The target is a DUF6884 domain-containing protein from Bacillales, possibly a single domain of it: MLDLSIIPCGRKKIWDTHPEWGAVSAKNAYIGTLHRRTRQYAELFTDQWVILSAKHGFLFAEDMVDGPYDVTFGQKSDEIIPFDQLISQIKDKQLDQFERLVILTGKKYKPVINTAFADDMPRVYPLLQFGGIGYILQSLKQSVETNTPIH

The starting design is a minibinder of 78 residues: QQFDDDMSDEALLLYVASFTADYLAARARGEASELSAEVRELSEQLVKMMMRPGNDDPDDVDIDELRSTMRSVSRLLN

In silico complex, binder last:
């Protein structure tokens, strides 16, 4: 099955420790724990991963991020990417050519993903079965260590 | 596994996840009564913090409160 995973950014970014750095690739921009753990999972068990950013939308690993930002979905901010741009990115980046979405973001991302992708696009939310962030991180760590997917 | 107050935020989240899983298992077996009332109360606070709605993002966890509560439990168990 051709799986596309969607992974979170997190609030912690490379500019927190290197504020003088300019643009970096998306794979180097996000340094938070959930981002790293979901990325490790995605690399082992899915065919392609993409980051979902509230500001930039869908980012491939090599897409450039020009600097720090501090917006997330659910906030009131003009910096949050419009839905029509998310939809355009899905087409332009061919994200709709995958057979299933493996969604490794939190619950707040569900409305965004449901609006951006077609209703009939198959999708699974393997992390939402867990009761909180500690259990999510434990499950991701265990899955990677045992080479056993949870989706 | 020994609590270390200097552990990273990720290590703390994983430690508390393991601790609360063990506590919930003991509670389900009716064995939580073997713990002091204070340990049970603090353990229930840890469970609440780990299972709060919207608590699927480490950036939304009050990590200082979590660390302080786990520290208190650890002191009572030692």
């Amino acid at each position: 099955m051709l799986d596309l995973s969607i992974i979170p950014c997190g609030r912690k970014k490379i500019w927190d420790t290197h504020p003088e750095w300019g643009a970096v690739s998306a794979k180097n921009a996000y340094i938070g724990t959930l981002h790293r753990r979901t990325r490790q999972y995605a690399e082992l068990f899915t065919d392609q991963w993409v980051i979902l950013s509230a500001k930039h939308g869908f980012l491939f690993a090599e897409d450039m991020v020009d600097g720090p930002y501090d917006v997330t979905f659910g906030q009131k901010s003009d910096e949050i990417i419009p839905f029509d741009q998310l939809i355009s990115q899905i087409k332009d980046k061919q994200l709709d050519q995958f057979e299933r979405l493996v969604i490794l973001t939190g619950k707040k991302y569900k409305p965004v993903i449901n609006t951006a992708f077609a209703d009939d696009m198959p999708r699974v939310y393997p992390l939402l079965q867990f009761g909180g962030i500690g259990y999510i991180l434990q499950s991701l760590k265990q899955s990677v260590e045992t080479n056993t997917p949870i989706h | 596994q020994q609590f270390d107050d200097d552990m990273s935020d990720e290590a703390l989240l994983l430690y508390v996840a393991s601790f609360t899983a063990d506590y919930l298992a003991a509670r389900a077996r009716g064995e939580a009564s073997e713990l002091s009332a204070e340990v049970r109360e603090l353990s229930e606070q840890l469970v609440k913090m780990m299972m709060r709605p919207g608590n699927d993002d480490p950036d939304d966890v009050d990590i200082d409160e979590l660390r302080s509560t786990m520290r208190s439990v650890s002191r009572l168990l030692n």

The site centres on the target helix running from Ile133 to Lys141, which offers nonpolar side chains and, at Gly134, exposed backbone. Around it lie the target's basic residues Arg11, Lys12, Arg36, Arg37, Lys107 and Lys108. The binder's first helix lies against the central helix and forms salt bridges with target Lys12 and Arg37. Its second helix ends beside target Gly134 and Tyr135, and the loop that follows passes target Ile133 on its way to Arg11. All structures and binding effects described here are predicted by computation rather than measured.

## Design 1: M50W

Binder Met50, in the second helix, rests against target Gly134. Replacing it with tryptophan is predicted to be severely damaging, and no reliable bound arrangement emerges. The rigid indole is probably too large for so close an approach to the target backbone. The starting sequence remains the working design, the best so far and the basis for each new mutation.

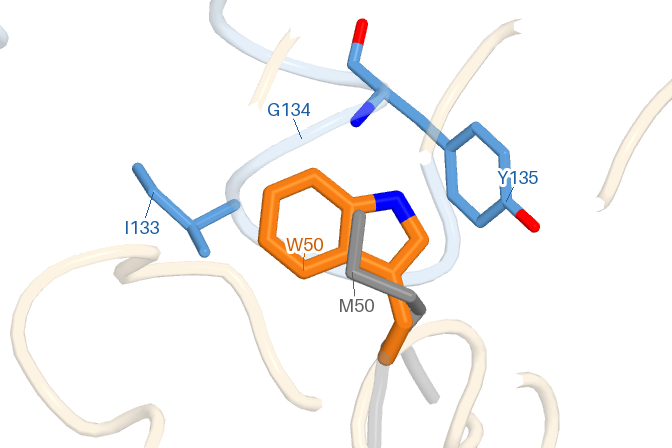
M50W is overlaid on the earlier pose near target Ile133, Gly134 and Tyr135, with the old side chain gray, the new one orange and target residues blue. Here and below, any dashes link polar atoms that lie close in one sampled model; the text counts only contacts that most of the models share.

## Design 2: E10V/D60E

In the binder's first helix, Glu10 touches target Thr33 and pairs with Arg37, while binder Asp60, in the loop, pairs with target Arg11. Predicted binding is greatly reduced, and the complex cannot be modelled with confidence. Valine cannot form a salt bridge, which may explain the loss, although the longer acid at position 60 could contribute.

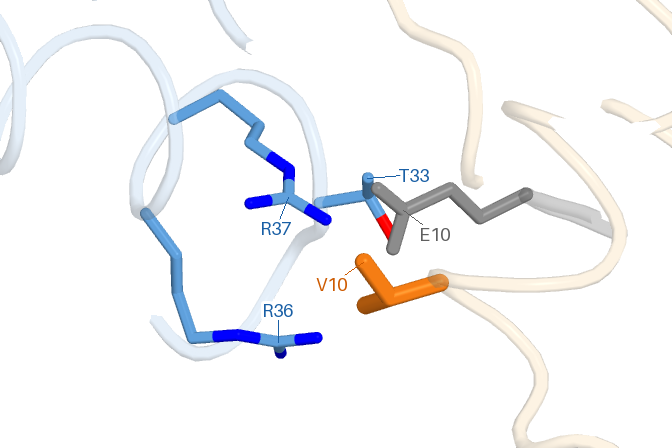
E10V is shown with target Thr33, Arg36 and Arg37.

## Design 3: A17Y/D57A

Binder Ala17 faces target Gly134 from the first helix, and the loop's Asp57 only grazes target Lys108 and Ile133. The pair of mutations is predicted to be damaging and leaves the binder's placement uncertain. Either crowding by the tyrosine ring or the loss of an acid near a lysine could be responsible.

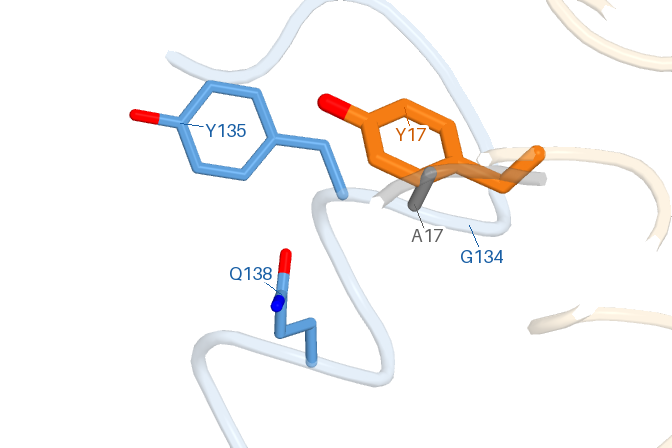
A17Y is shown with target Gly134, Tyr135 and Gln138.

## Design 4: L14K/N55Y

Leu14 of the binder's first helix lies against target Leu137 and Lys141, and the loop's Asn55 shares a backbone hydrogen bond with target Ile133. Predicted binding falls sharply, with no dependable model of the complex. The new lysine may be repelled by target Lys141, and tyrosine may distort the loop, but these effects cannot be separated.

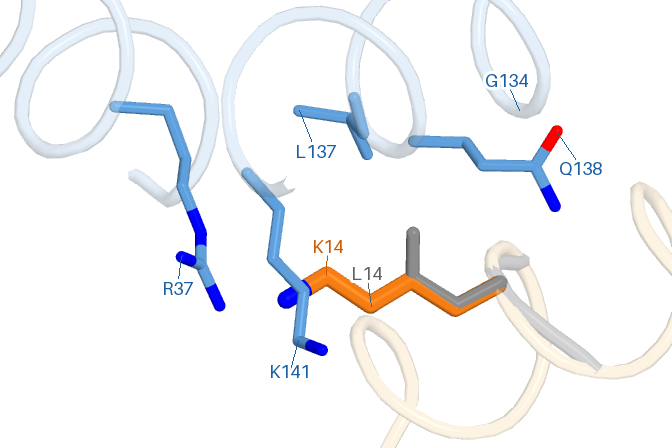
L14K is overlaid on the earlier pose near target Arg37, Leu137 and Lys141.

## Design 5: L14D/D59W

Binder Leu14, beside target Leu137 and Lys141, now changes together with the loop's Asp59, which lies against target Arg11 and hydrogen-bonds with it. Predicted binding is reduced, and the new contacts are unresolved. A charge against a nonpolar patch and an indole in place of a small acid are both plausible causes.

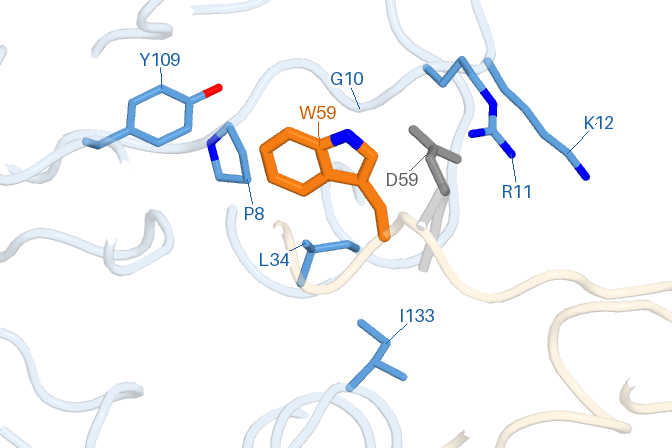
D59W is shown among target residues including Gly10, Arg11 and Lys12.

## Design 6: D59Y

Here the only residue changed is binder Asp59, which hydrogen-bonds to the backbone of target Arg11. Tyrosine is predicted to be highly damaging, and the binder finds no convincing position. A compact carboxylate probably suits this backbone and its positive surroundings much better than a neutral ring.

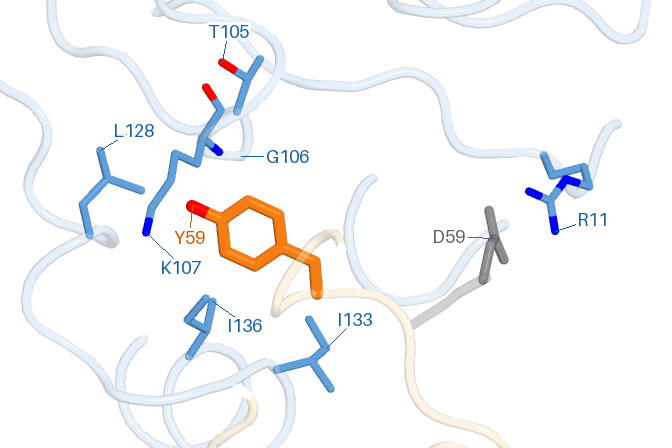
D59Y is overlaid on the earlier pose with target residues including Arg11, Gly106, Lys107 and Ile133.

## Design 7: L13F/L14F

Both leucines of the binder's first helix touch target Leu137, and Leu14 also reaches target Lys141. The double mutation is predicted to be advantageous and becomes the working design.

The phenylalanines retain those contacts, and Phe14 adds one with target Arg37. Elsewhere, binder Ala17 gains contact with target Gln138, while binder Met50 loses its packing on target Gly134 and binder Asp60 its salt bridge with target Arg11. The larger rings probably cover more of the nonpolar surface formed by the target's leucine and the stems of its basic side chains.

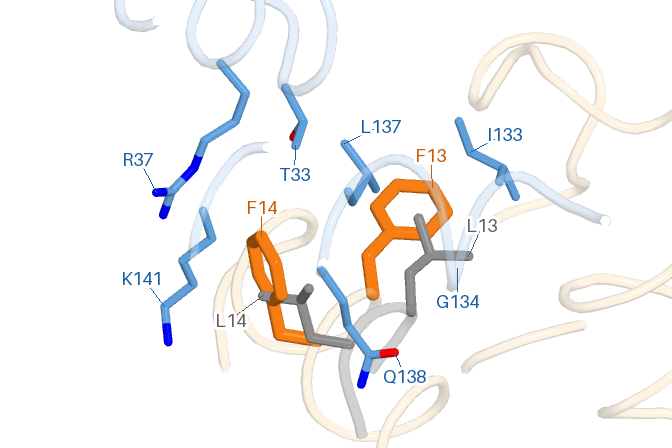
L13F and L14F are shown with target residues including Thr33, Arg37, Leu137 and Lys141.

## Design 8: P53A

Pro53, in the binder's loop, makes only marginal contact with target Gly131. With alanine, predicted binding is far weaker than in the working design, and no reliable pose is found. So slight a contact does not explain the loss; proline may instead hold the loop in a useful shape.

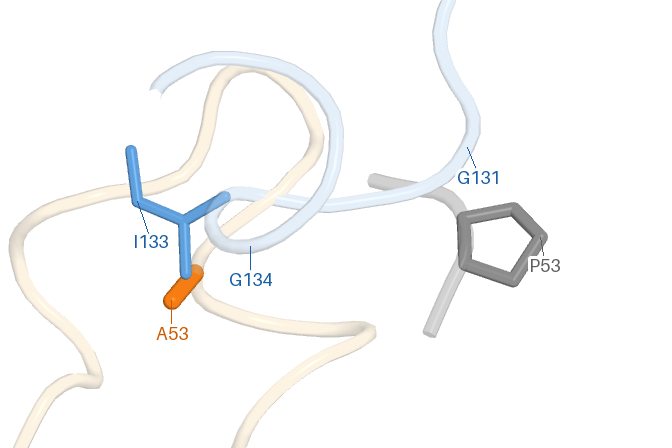
P53A is overlaid on the earlier pose near target Gly131, Ile133 and Gly134.

## Design 9: D59V

In the working design, binder Asp59 still rests on target Arg11 and bonds to its backbone. Valine strongly reduces predicted binding and leaves the interface undefined. Since valine is close to aspartate in size, the likely problem is its branched, nonpolar side chain, which cannot accept a hydrogen bond.

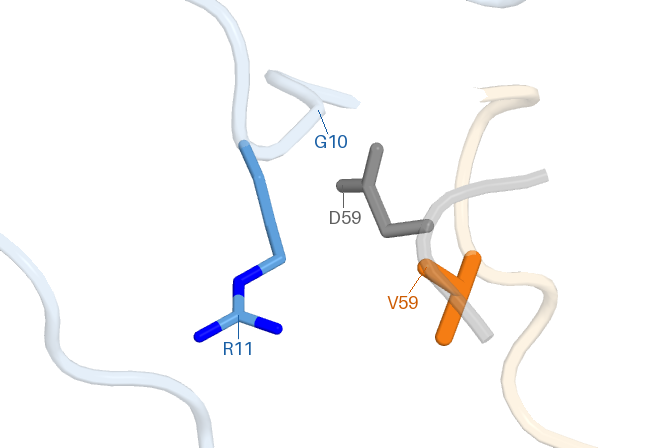
D59V is shown with target Gly10 and Arg11.

## Design 10: E10T/D59E

Binder Glu10 now pairs with target Arg36 and Arg37 besides touching Thr33, and binder Asp59 engages target Arg11. Changing both is predicted to be very damaging, with no trustworthy complex. Threonine gives up the charge, and glutamate may be too long for the backbone hydrogen bond, though neither is tested alone.

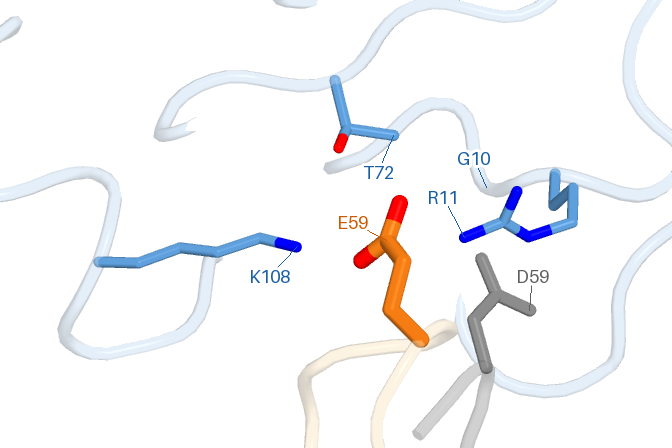
D59E is overlaid on the earlier pose with target Gly10, Arg11, Thr72 and Lys108.

## Design 11: A17M

Binder Ala17 sits against target Gly134 and Gln138. Methionine is predicted to be tolerated, without a clear gain, so alanine stays. The longer chain touches the same residues, while binder Met51 loses contact with target Gly134. There appears to be room here for a flexible side chain but little benefit in filling it.

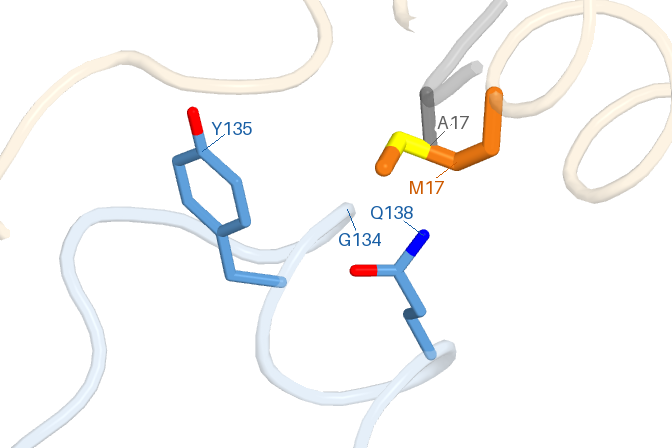
A17M is shown with target Gly134, Tyr135 and Gln138.

## Design 12: M51I/R52N

Met51, at the end of the binder's second helix, lies on target Gly134 and Tyr135, while the loop's Arg52 skims target Gly131 and Gly132. Predicted binding drops steeply, and the binder cannot be placed with confidence. Branched isoleucine may fit this surface poorly, but an effect of the asparagine cannot be excluded.

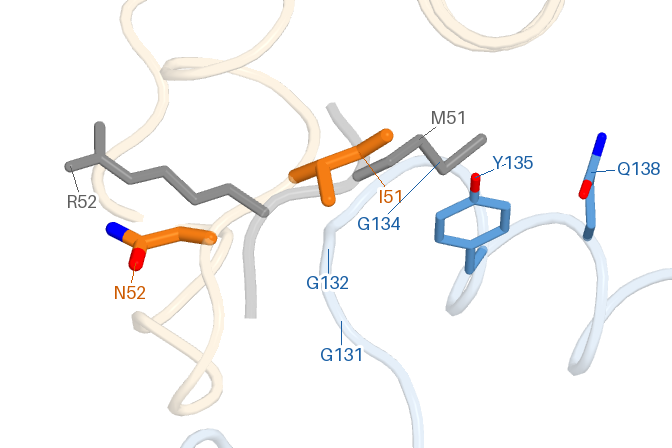
M51I and R52N are shown with target residues including Gly131, Gly132, Gly134 and Tyr135.

## Design 13: M51L

Binder Met51, which spans target Gly134 and Tyr135, is now mutated alone. Leucine is predicted to be damaging. It keeps the contact with the tyrosine but loses the glycine, suggesting that methionine's long, unbranched chain follows this surface better.

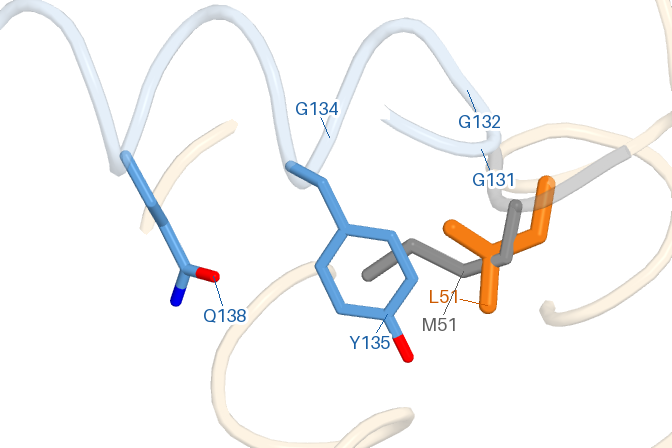
M51L is shown with target residues including Gly134, Tyr135 and Gln138.

## Design 14: R52S

Binder Arg52 has only glancing contact with target Gly131 and Gly132. With serine, predicted binding is greatly improved, and the mutation joins L13F/L14F in the working design. Serine touches the same glycines just as lightly, so contacts do not account for the gain. Removing a positive charge near a basic target may help, or a small residue may let the loop turn more easily. Charge removal is no guarantee, since asparagine here did not rescue the design containing M51I.

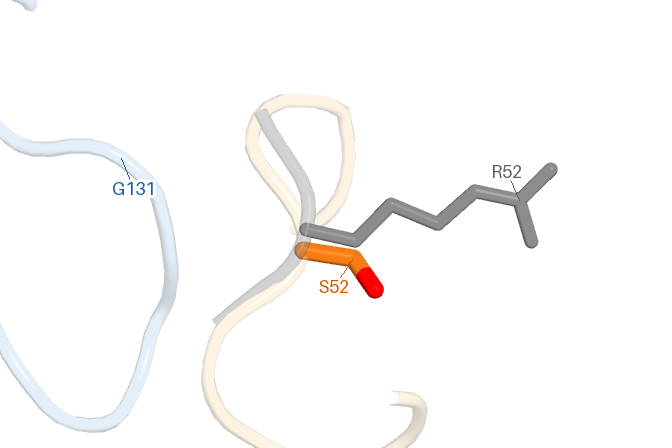
R52S is shown with target Gly131.

## Design 15: F13L

Binder Phe13, which touches target Thr33 and Leu137, returns to leucine. Predicted binding is essentially unchanged, and the working design keeps phenylalanine. Leucine makes the same contacts, and binder Glu10 gains a hydrogen bond to target Thr33. This suggests that Phe14 supplied most of the benefit of L13F/L14F, although the comparison now includes Ser52.

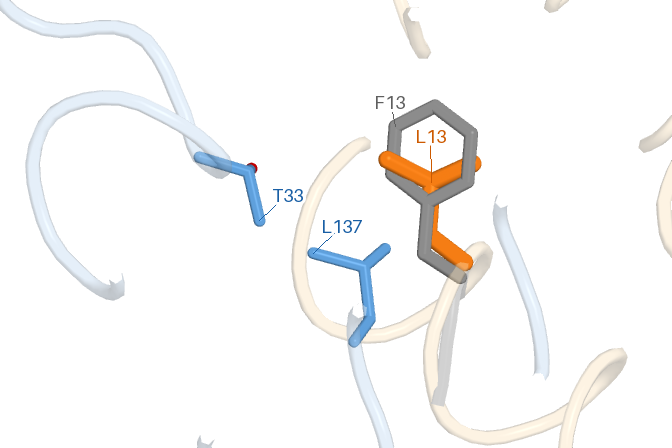
F13L is shown with target Thr33 and Leu137.

## Design 16: D59Q

Binder Asp59 lies against target Gly10 and Arg11, bonding to the arginine through both its side chain and its backbone. Glutamine causes a large reduction in predicted binding. It preserves the packing and the bond to the target backbone, but the bond from its own backbone disappears. Hydrogen-bonding ability alone seems insufficient without aspartate's short reach and negative charge.

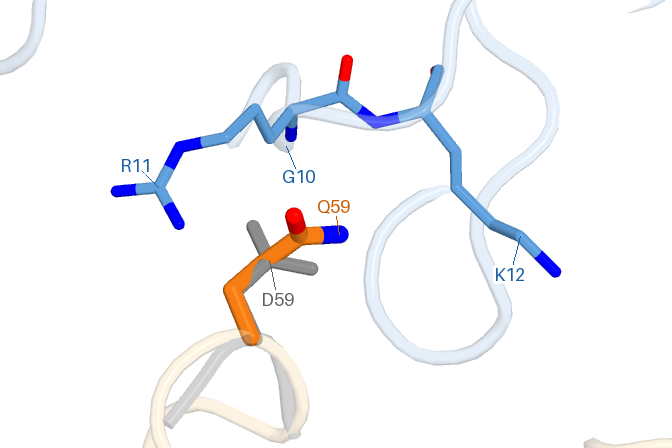
D59Q is shown with target Gly10, Arg11 and Lys12.

## Design 17: F13S/D60W

Binder Phe13 covers target Thr33 and Leu137, whereas binder Asp60 now scarcely reaches target Arg11. Together the mutations are predicted to be severely damaging, and no credible pose results. Serine probably leaves the nonpolar patch uncovered, though tryptophan may also disturb the acidic loop.

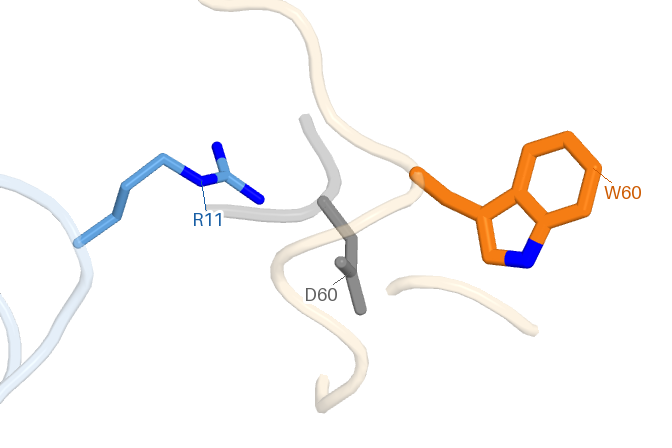
D60W is overlaid on the earlier pose near target Arg11.

## The resulting design

The best design overall is Design 14, which carries L13F/L14F/R52S: QQFDDDMSDEALFFYVASFTADYLAARARGEASELSAEVRELSEQLVKMMMSPGNDDPDDVDIDELRSTMRSVSRLLN

Its predicted binding is far better than that of the starting design, and its interface is modelled with confidence.

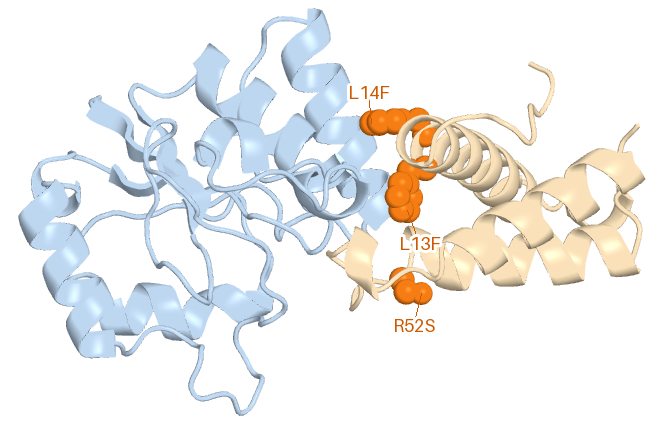
The final complex is shown with the target pale blue, the binder pale orange and the side chains changed by L13F/L14F/R52S as orange spheres.

On the binder's first helix, the predictions favor nonpolar residues over target Leu137: phenylalanine at position 14, and phenylalanine or leucine at 13. Alanine suffices at 17, where methionine is also tolerated. Binder Asp9 and Glu10 complement target Lys12 and Arg37. Designs with polar residues at 13 or 14, or without the acid at 10, all fare poorly, although each carries a second mutation.

In the binder's second helix and loop, the predictions favor methionine at 50 and 51, serine rather than arginine at 52, and proline at 53. In the final model, the backbones of binder Met50 and Asn55 bond to the start of the target's central helix, and binder Pro58 rests on target Leu34 and Ile133. Binder Asp56, Asp57 and Asp59 meet the target's Lys107 backbone, Lys108 and Arg11, respectively. The changes most clearly to avoid are a bulky ring at 50, branching at 51, loss of the proline at 53 and replacement of Asp59, where every design with a substitute has reduced predicted binding.